Redesigning a minibinder against a Nonomuraea anti-sigma factor antagonist

The starting design, an 83-residue helical minibinder, laid its second and third helices against an anti-sigma factor antagonist from Nonomuraea. All structures and outcomes here were computed, and none came from a binding experiment.

Target sequence: MTTGRTDRAGDRTDVATHQRAGAGQRASREEASMPSQPMSNDPPPLRLSVRAAPPGQVVAIHGALDLNTATRLEHEVVKVCRQQNPPLVIMDMSGVEFCDSSGLSSLVRVWRQIDRDGGALALIGLHGTCEQLLRRTGLLGRIFPTHPTLAQAQEALARTRR

Starting binder: MSLEESIRIFEEELKRLEEEMERLAKDLPEEDQEDVRLDQKDFRGFAKSLLRRGFTLDDVEFFMRTHREKLIEKIEELKRENQ

Structure prediction before any mutation:
């Protein structure tokens, strides 16, 4: 029963553990927290998933990295950093469809958090505008090491663990 | 220091860097000179975003040094390719 322990910080805390047994109708009530509303006018919101990828973890990112999504990415990485000491993180950027200067600054803040905790960050799946921004700003390679495959990123992180 | 003052100081420093890079790239084909200008434009947007999000001038200076080093490497590579 230990599901997303982050739920209360979010919103679905409480009582009797909120087992949503039936579907439909009940959702109508506590919903304010449910993102079932029609999309306003934007691309889908940022989606993040985390899975083990020894020696570290993969954070897979889908959607846009911009001012509207920056805080959510940063918060999720903090959680990942708390699950492993030092944190070894591979960010899978293959689902990133848009990235601007605010999104890039969010990646920098993520990198600083991981580096501050003594860890290492590697990127895979870079393409499109995010790759262009990283190359044009000079961040690719030195600050953000990149690799063609997950296996190569895992191997690189294993070497930095010493 | 206020955000506006930080931006003003940054703009002066960035202008000096941009002028340095233009001098280094001046003998490249125009296509390559434009590519260098795009790199600088993108860095300017990134650095302003850092300042607006509360990064300090010291943070921006760190990234500016990295950007400068990478751009010099790129210009030197382009020069070799044009010889």
């Amino acid at each position: 029963m230990t599901t997303g322990r982050t739920d209360r910080a979010g919103d679905r805390t409480d009582v009797a553990t909120h087992q949503r047994a039936g579907a439909g109708q009940r959702a109508s009530r506590e919903e304010a927290s449910m993102p079932s509303q029609p999309m306003s006018n934007d691309p889908p919101p940022l989606r993040l998933s985390v899975r083990a990828a020894p020696p570290g973890q993969v954070v897979a990112i889908h959607g846009a990295l911009d001012l509207n999504t920056a805080t959510r990415l940063e918060h999720e990485v903090v959680k990942v950093c708390r699950q492993q000491n030092p944190p070894l993180v591979i960010m899978d950027m293959s689902g990133v469809e848009f990235c601007d200067s605010s999104g890039l600054s969010s990646l920098v803040r993520v990198w600083r958090q991981i580096d501050r905790d003594g860890g290492a960050l590697a990127l895979i799946g870079l393409h499109g505008t995010c790759e262009q921004l990283l190359r044009r700003t000079g961040l690719l390679g030195r600050i953000f090491p990149t690799h063609p495959t997950l296996a190569q990123a895992q191997e690189a992180l294993a070497r930095t663990r010493r | 220091m206020s955000l506006e003052e930080s931006i003003r100081i940054f703009e002066e420093e960035l202008k000096r860097l941009e002028e340095e890079m233009e001098r280094l790239a001046k003998d490249l084909p125009e296509e390559d000179q434009e590519d260098v200008r795009l790199d600088q434009k993108d860095f300017r947007g990134f650095a302003k975003s850092l300042l607006r999000r509360g990064f300090t001038l010291d943070d921006v200076e760190f990234f500016m040094r990295t950007h400068r080093e990478k751009l010099i490497e790129k210009i030197e590579e382009l020069k070799r390719e044009n010889q």

The binder's Phe46, Phe62 and Phe63 covered a hydrophobic patch formed by the target's Leu104, Val108, Trp111, Leu139 and Ile143. Target arginines bordered this patch, with Arg136 meeting the binder's Asp35, Asp39 and Asp42. Each step mutated the parent sequence, meaning the best binder so far, and was judged against it.

1. Mutating Phe55 to Asp gave a large predicted gain. In the loop between the binder's second and third helices, the phenylalanine had rested against the target's Val108, Arg109 and Arg112. Aspartate instead formed salt bridges with the arginines, although binder Asp59 lost its own bridge to Arg112. A negative charge probably suited this positive rim. The variant became the parent sequence.

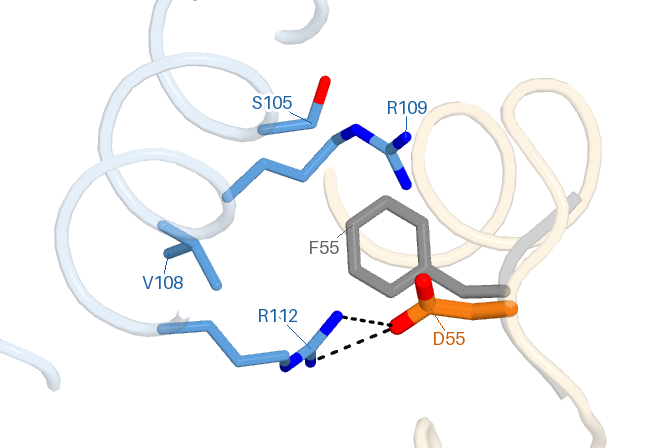
Phe55 to Asp beside target Val108, Arg109 and Arg112, with the old side chain gray, the new one orange and target residues blue. Only one of the repeated predictions is pictured each time, with dashes for its possible hydrogen bonds; the text counts only contacts that most of the models share.

2. Changing Leu50 to Ile left the ranking about the same. Both isomers packed from the second helix against target Ser105, suggesting that either shape fitted. Binder His67 gained a hydrogen bond to the backbone of target Thr137, without evident benefit. Leucine was retained.

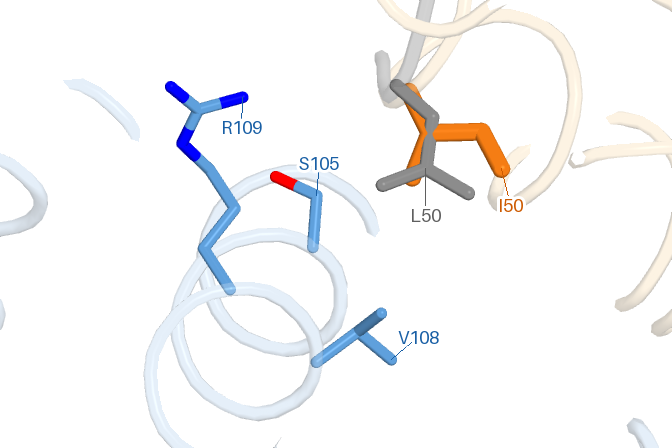
Leu50 to Ile near target Ser105, Val108 and Arg109.

3. With His67 to Phe, the modelled interaction got stronger. This third-helix histidine had only grazed the target's Arg136 and Thr137 in the parent sequence, whereas phenylalanine packed against Thr137. A larger, nonpolar ring may have covered the threonine more effectively. The mutation was carried forward.

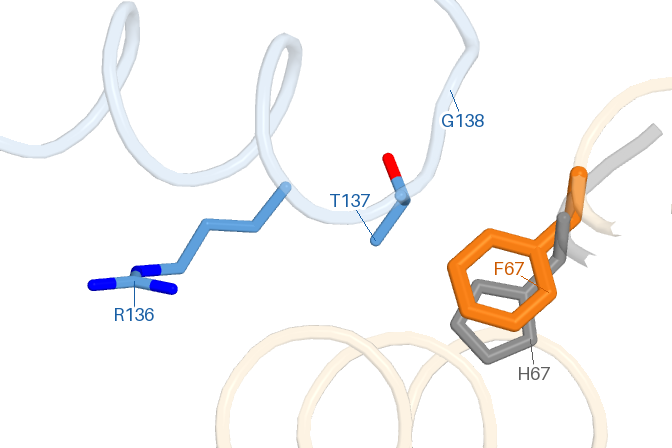
His67 to Phe beside target Arg136, Thr137 and Gly138.

4. Combining Asp39 to Trp, Arg53 to Asn, Asp55 to Tyr and Lys74 to Glu produced a large predicted loss. The variant could not be placed reliably on the target. The mutations removed the charges that had paired Asp39 with target Arg136, Arg53 with target Glu74, and Asp55 with target Arg109 and Arg112. Any benefit from reversing the positive charge of Lys74 near Arg136 was hidden. No single mutation could be blamed, and all were discarded.

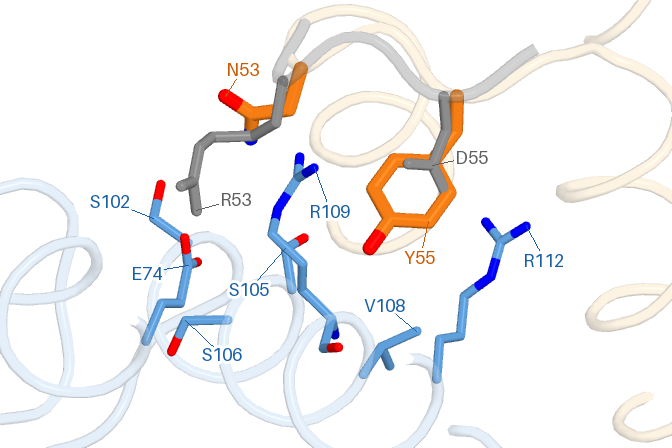
Arg53 to Asn and Asp55 to Tyr near target Glu74, Ser105, Arg109 and Arg112.

5. Reverting Asp55 to Phe scored far below the parent sequence. The ring again lay against the target's Val108, Arg109 and Arg112, replacing the aspartate's salt bridges. Binder Asp59 recovered its bridge to Arg112, but this apparently did not compensate. Aspartate stayed.

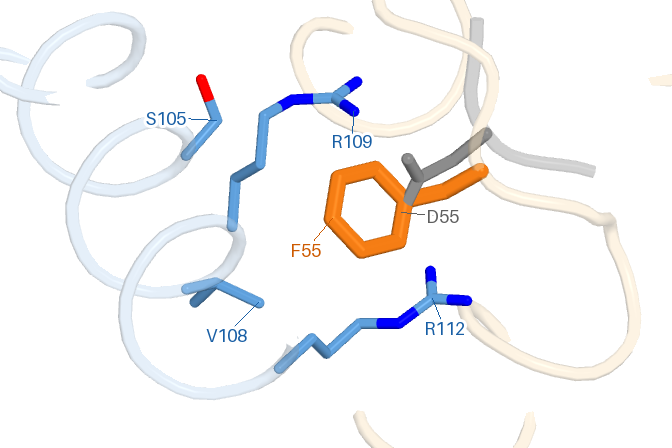
Asp55 to Phe beside target Val108, Arg109 and Arg112.

6. Ser49 to Asp made a poorer predicted binder. The second-helix serine had hydrogen-bonded to target Ser105, while aspartate turned to target Ser101 and the backbone of Ser102. These new hydrogen bonds may not have repaid the cost of drawing a charged group out of water beside neutral partners. The mutation was rejected.

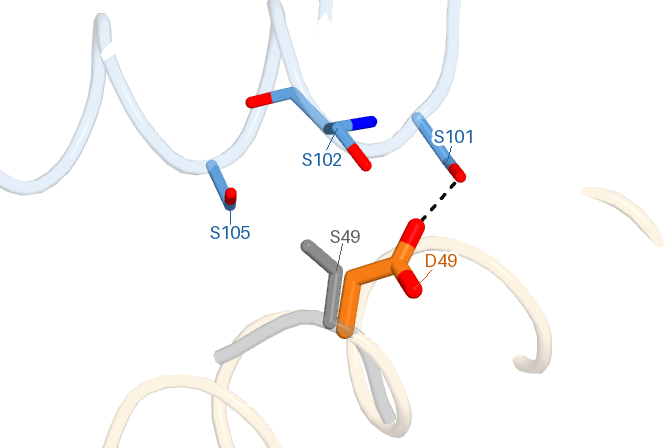
Ser49 to Asp near target Ser101, Ser102 and Ser105.

7. Together, Gly45 to Gln, Phe46 to Leu, Glu61 to Arg and Glu69 to Lys scored about level with the parent sequence. Leucine kept the phenylalanine's contacts with target Leu104 and Ser105, but exchanged Val108 and Leu139 for Thr137. Lys69 put a positive charge near target Arg142, where glutamate had formed a salt bridge. Position 45 still only brushed target Ser101, and position 61 made no lasting contact. The contacts did not explain why these changes cost so little, and the set was not kept.

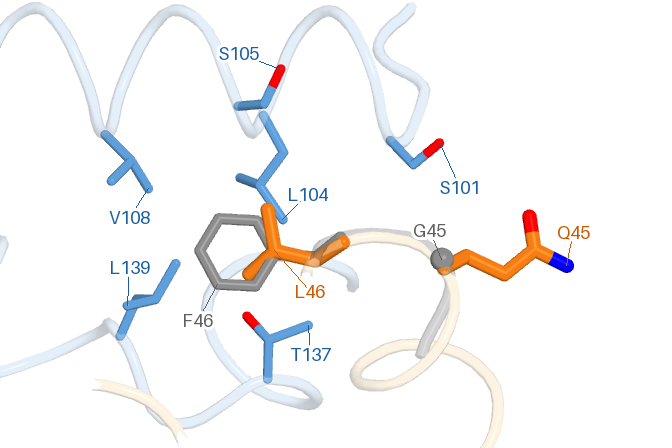
Phe46 to Leu and Gly45 to Gln near target Ser101, Leu104, Val108 and Leu139.

8. A variant carrying Ile7 to Met, Glu31 to Asp, Asp55 to Phe and Phe67 to His ranked far worse. It had no dependable binding pose. Positions 7 and 31 had lacked steady target contacts, while the other mutations undid the gains of steps 1 and 3. Those reversions were the likeliest cause, since Phe55 alone had been costly in this parent sequence. The variant was dropped.

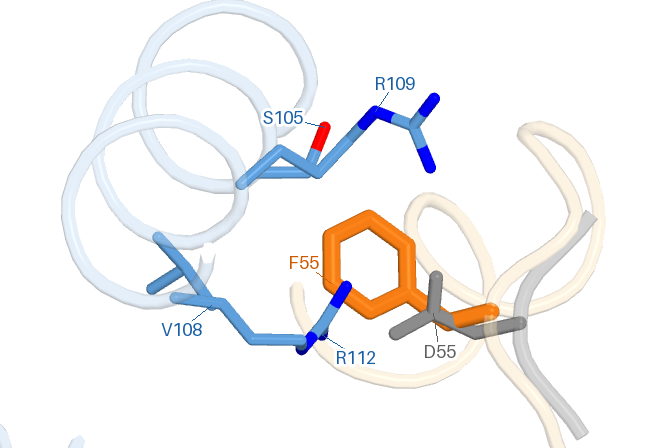
Asp55 to Phe, laid onto the parent sequence's pose, near target Arg109 and Arg112.

9. Gly45 to Gln on its own brought no appreciable predicted change. Like glycine, glutamine scarcely reached target Ser101 from the second helix, so the added side chain seemed to find little to grip. Glycine remained.

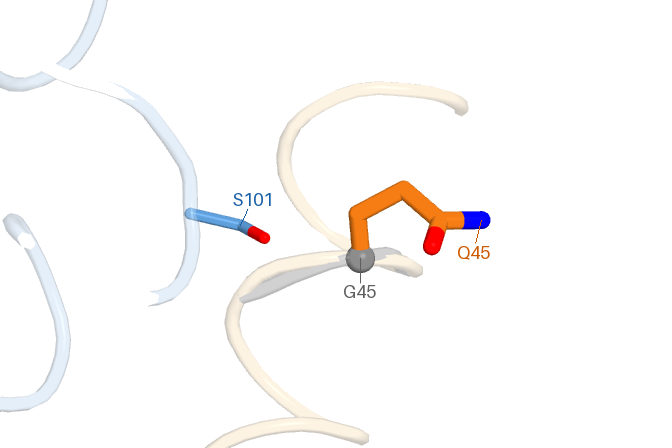
Gly45 to Gln beside target Ser101, with the old binder laid onto the new pose.

10. After Leu38 to Asp, Ser49 to Arg, Arg53 to Tyr and Phe63 to His, the modelled interaction was much weaker. No trustworthy pose emerged. Leu38 had packed against target Arg136, Ser49 had bonded to target Ser105, and Arg53 had linked the target's Glu74, Ser106 and Arg109. Phe63 had covered the target's Val108, Leu139 and Ile143, a surface probably ill suited to polar histidine. The effects could not be separated, and none of the mutations was adopted.

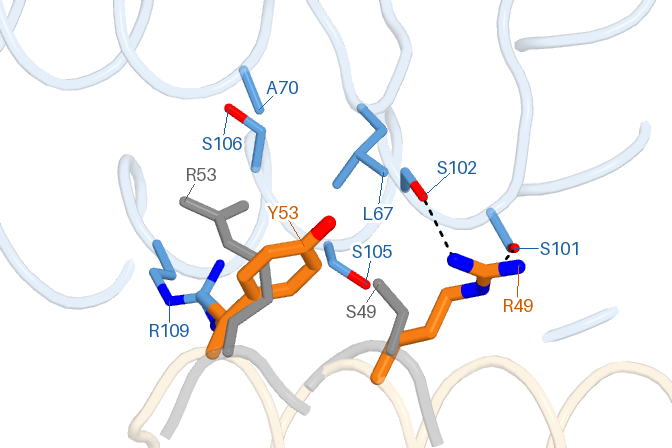
Arg53 to Tyr and Ser49 to Arg near target Ser101, Ser105, Ser106 and Arg109.

11. Leu50 to Val led to a large predicted loss. Leucine had touched both target Ser105 and Val108 in this parent sequence, but valine reached only Ser105. Farther away, the binder's Asp35 and Leu38 lost contacts with target Arg136, while Asp59 gained a bridge to target Arg112. Because the similarly branched isoleucine had been tolerated, valine's smaller size was the more plausible problem. Leucine stayed.

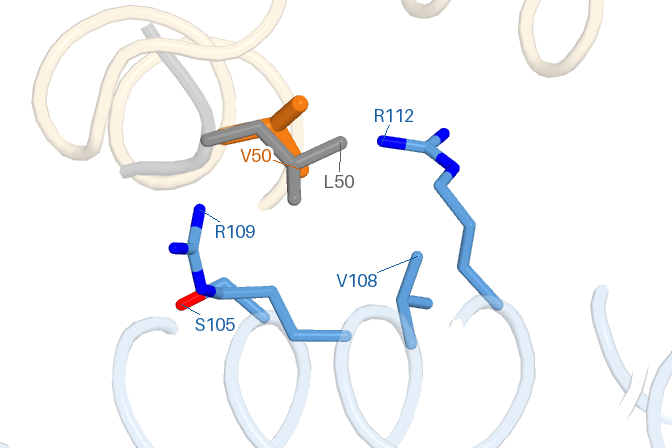
Leu50 to Val near target Ser105 and Val108.

12. The combination of Asp42 to Val, Ser49 to Val, Asp59 to Glu and Leu78 to Phe scored above the parent sequence. Val42 still packed against target Arg136 but gave up the salt bridge and the contact with target Leu133. Val49 traded a hydrogen bond to target Ser105 for packing against Ser101. In the third helix, Asp59 had hardly touched target Arg112, whereas the longer glutamate bridged to target Arg116. Position 78 made no steady contact either way. The binder's Phe43 and Phe46 also settled against target Thr137. Credit could not be given to any one mutation, and all four entered the parent sequence.

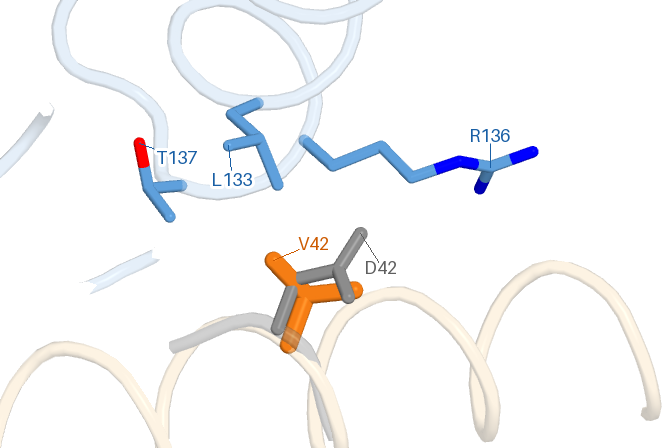
Asp42 to Val beside target Leu133, Arg136 and Thr137.

13. Asp55 to Phe, made in this new background, ranked about the same as the parent sequence. Packing against the target's Val108, Arg109 and Arg112 again replaced the salt bridges, and binder Glu59 picked up Arg112. Glutamate may have compensated, but Asp59 had made that bridge in step 5 without preventing a loss, so the contacts left the difference unresolved. Asp55 was kept.

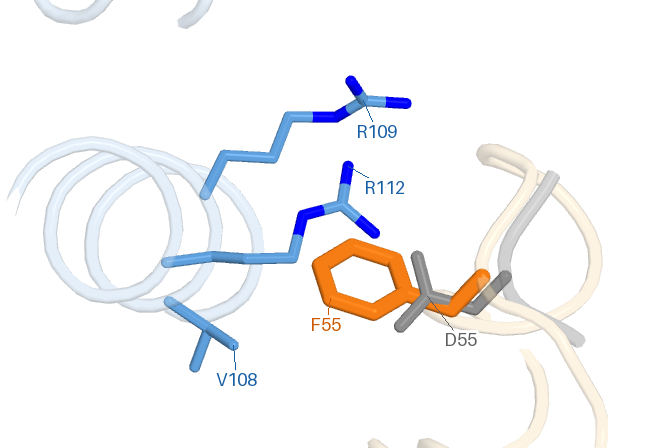
Asp55 to Phe near target Val108, Arg109 and Arg112, with the old binder laid onto the new pose.

14. Introducing Phe43 to Tyr, Phe63 to Met, Phe67 to Arg and Lys70 to Arg gave a far poorer predicted binder. Its position on the target was uncertain. Phe43 and Phe67 had packed against target Thr137, Phe63 against the hydrophobic patch, and Lys70 against target Gly138. Disturbing this aromatic cluster while adding positive charge near target Arg136 could have been responsible, though no mutation was isolated. The set was rejected.

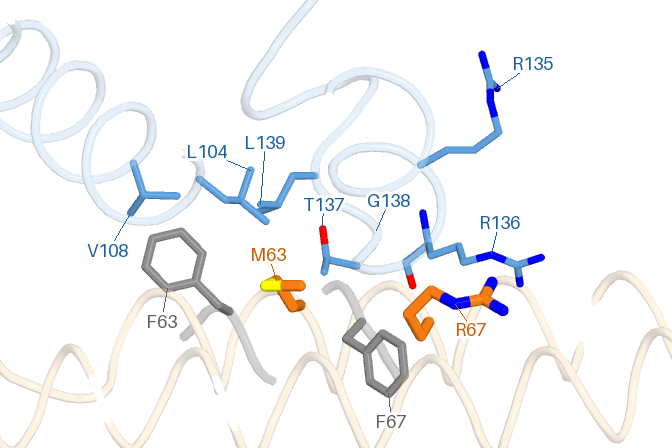
Phe63 to Met and Phe67 to Arg, laid onto the parent sequence's pose, near target Val108, Arg136, Thr137 and Leu139.

15. Leu38 to Tyr, Val42 to Arg, Val49 to Ser and Lys70 to His together yielded neither a clear predicted gain nor a loss. Tyr38 and Arg42 maintained packing against target Arg136, and Arg42 also reached target Leu133. Ser49 regained its hydrogen bond to target Ser105, while His70 kept contact with target Gly138 and bonded to the Arg136 backbone. The binder shifted, pairing its Glu73 with target Arg142 but taking Phe43 and Phe46 off target Thr137. These changes may have offset one another, and the parent sequence stood.

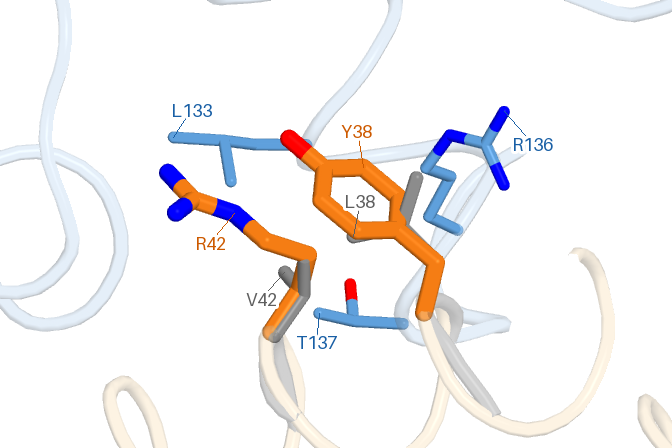
Val42 to Arg and Leu38 to Tyr near target Leu133 and Arg136, with the old binder laid onto the new pose.

The best design was the one from step 12, which ranked far better than the start and had a confidently predicted interface. It carried Asp42 to Val, Ser49 to Val, Phe55 to Asp, Asp59 to Glu, His67 to Phe and Leu78 to Phe.

Final binder: MSLEESIRIFEEELKRLEEEMERLAKDLPEEDQEDVRLDQKVFRGFAKVLLRRGDTLDEVEFFMRTFREKLIEKIEEFKRENQ

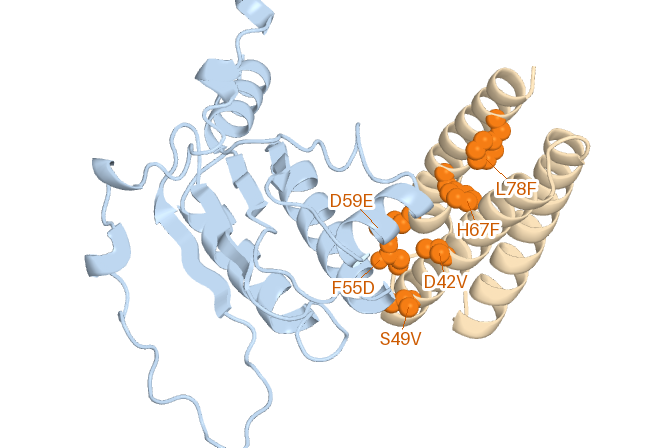
The final complex, with the target pale blue, the binder pale orange and side chains that differed from the start shown as orange spheres.

Overall, the predictions favored a nonpolar center with complementary charges around it. The binder's Phe46, Phe62 and Phe63 covered the target's hydrophobic patch, although leucine at 46 was tolerated in one combination. Position 50 needed the bulk of leucine or isoleucine, and position 67 preferred phenylalanine to histidine against target Thr137. At the rim, the binder's Asp35 and Asp39 met target Arg136, Arg53 met target Glu74, and Glu59 met target Arg116. Aspartate at 55, facing target Arg109 and Arg112, was the best-supported charge choice, though its advantage faded in the final background. Binder positions 42 and 45 appeared permissive. The predictions argued against valine at 50, aspartate at 49, and replacing several interface salt bridges or aromatic rings at once.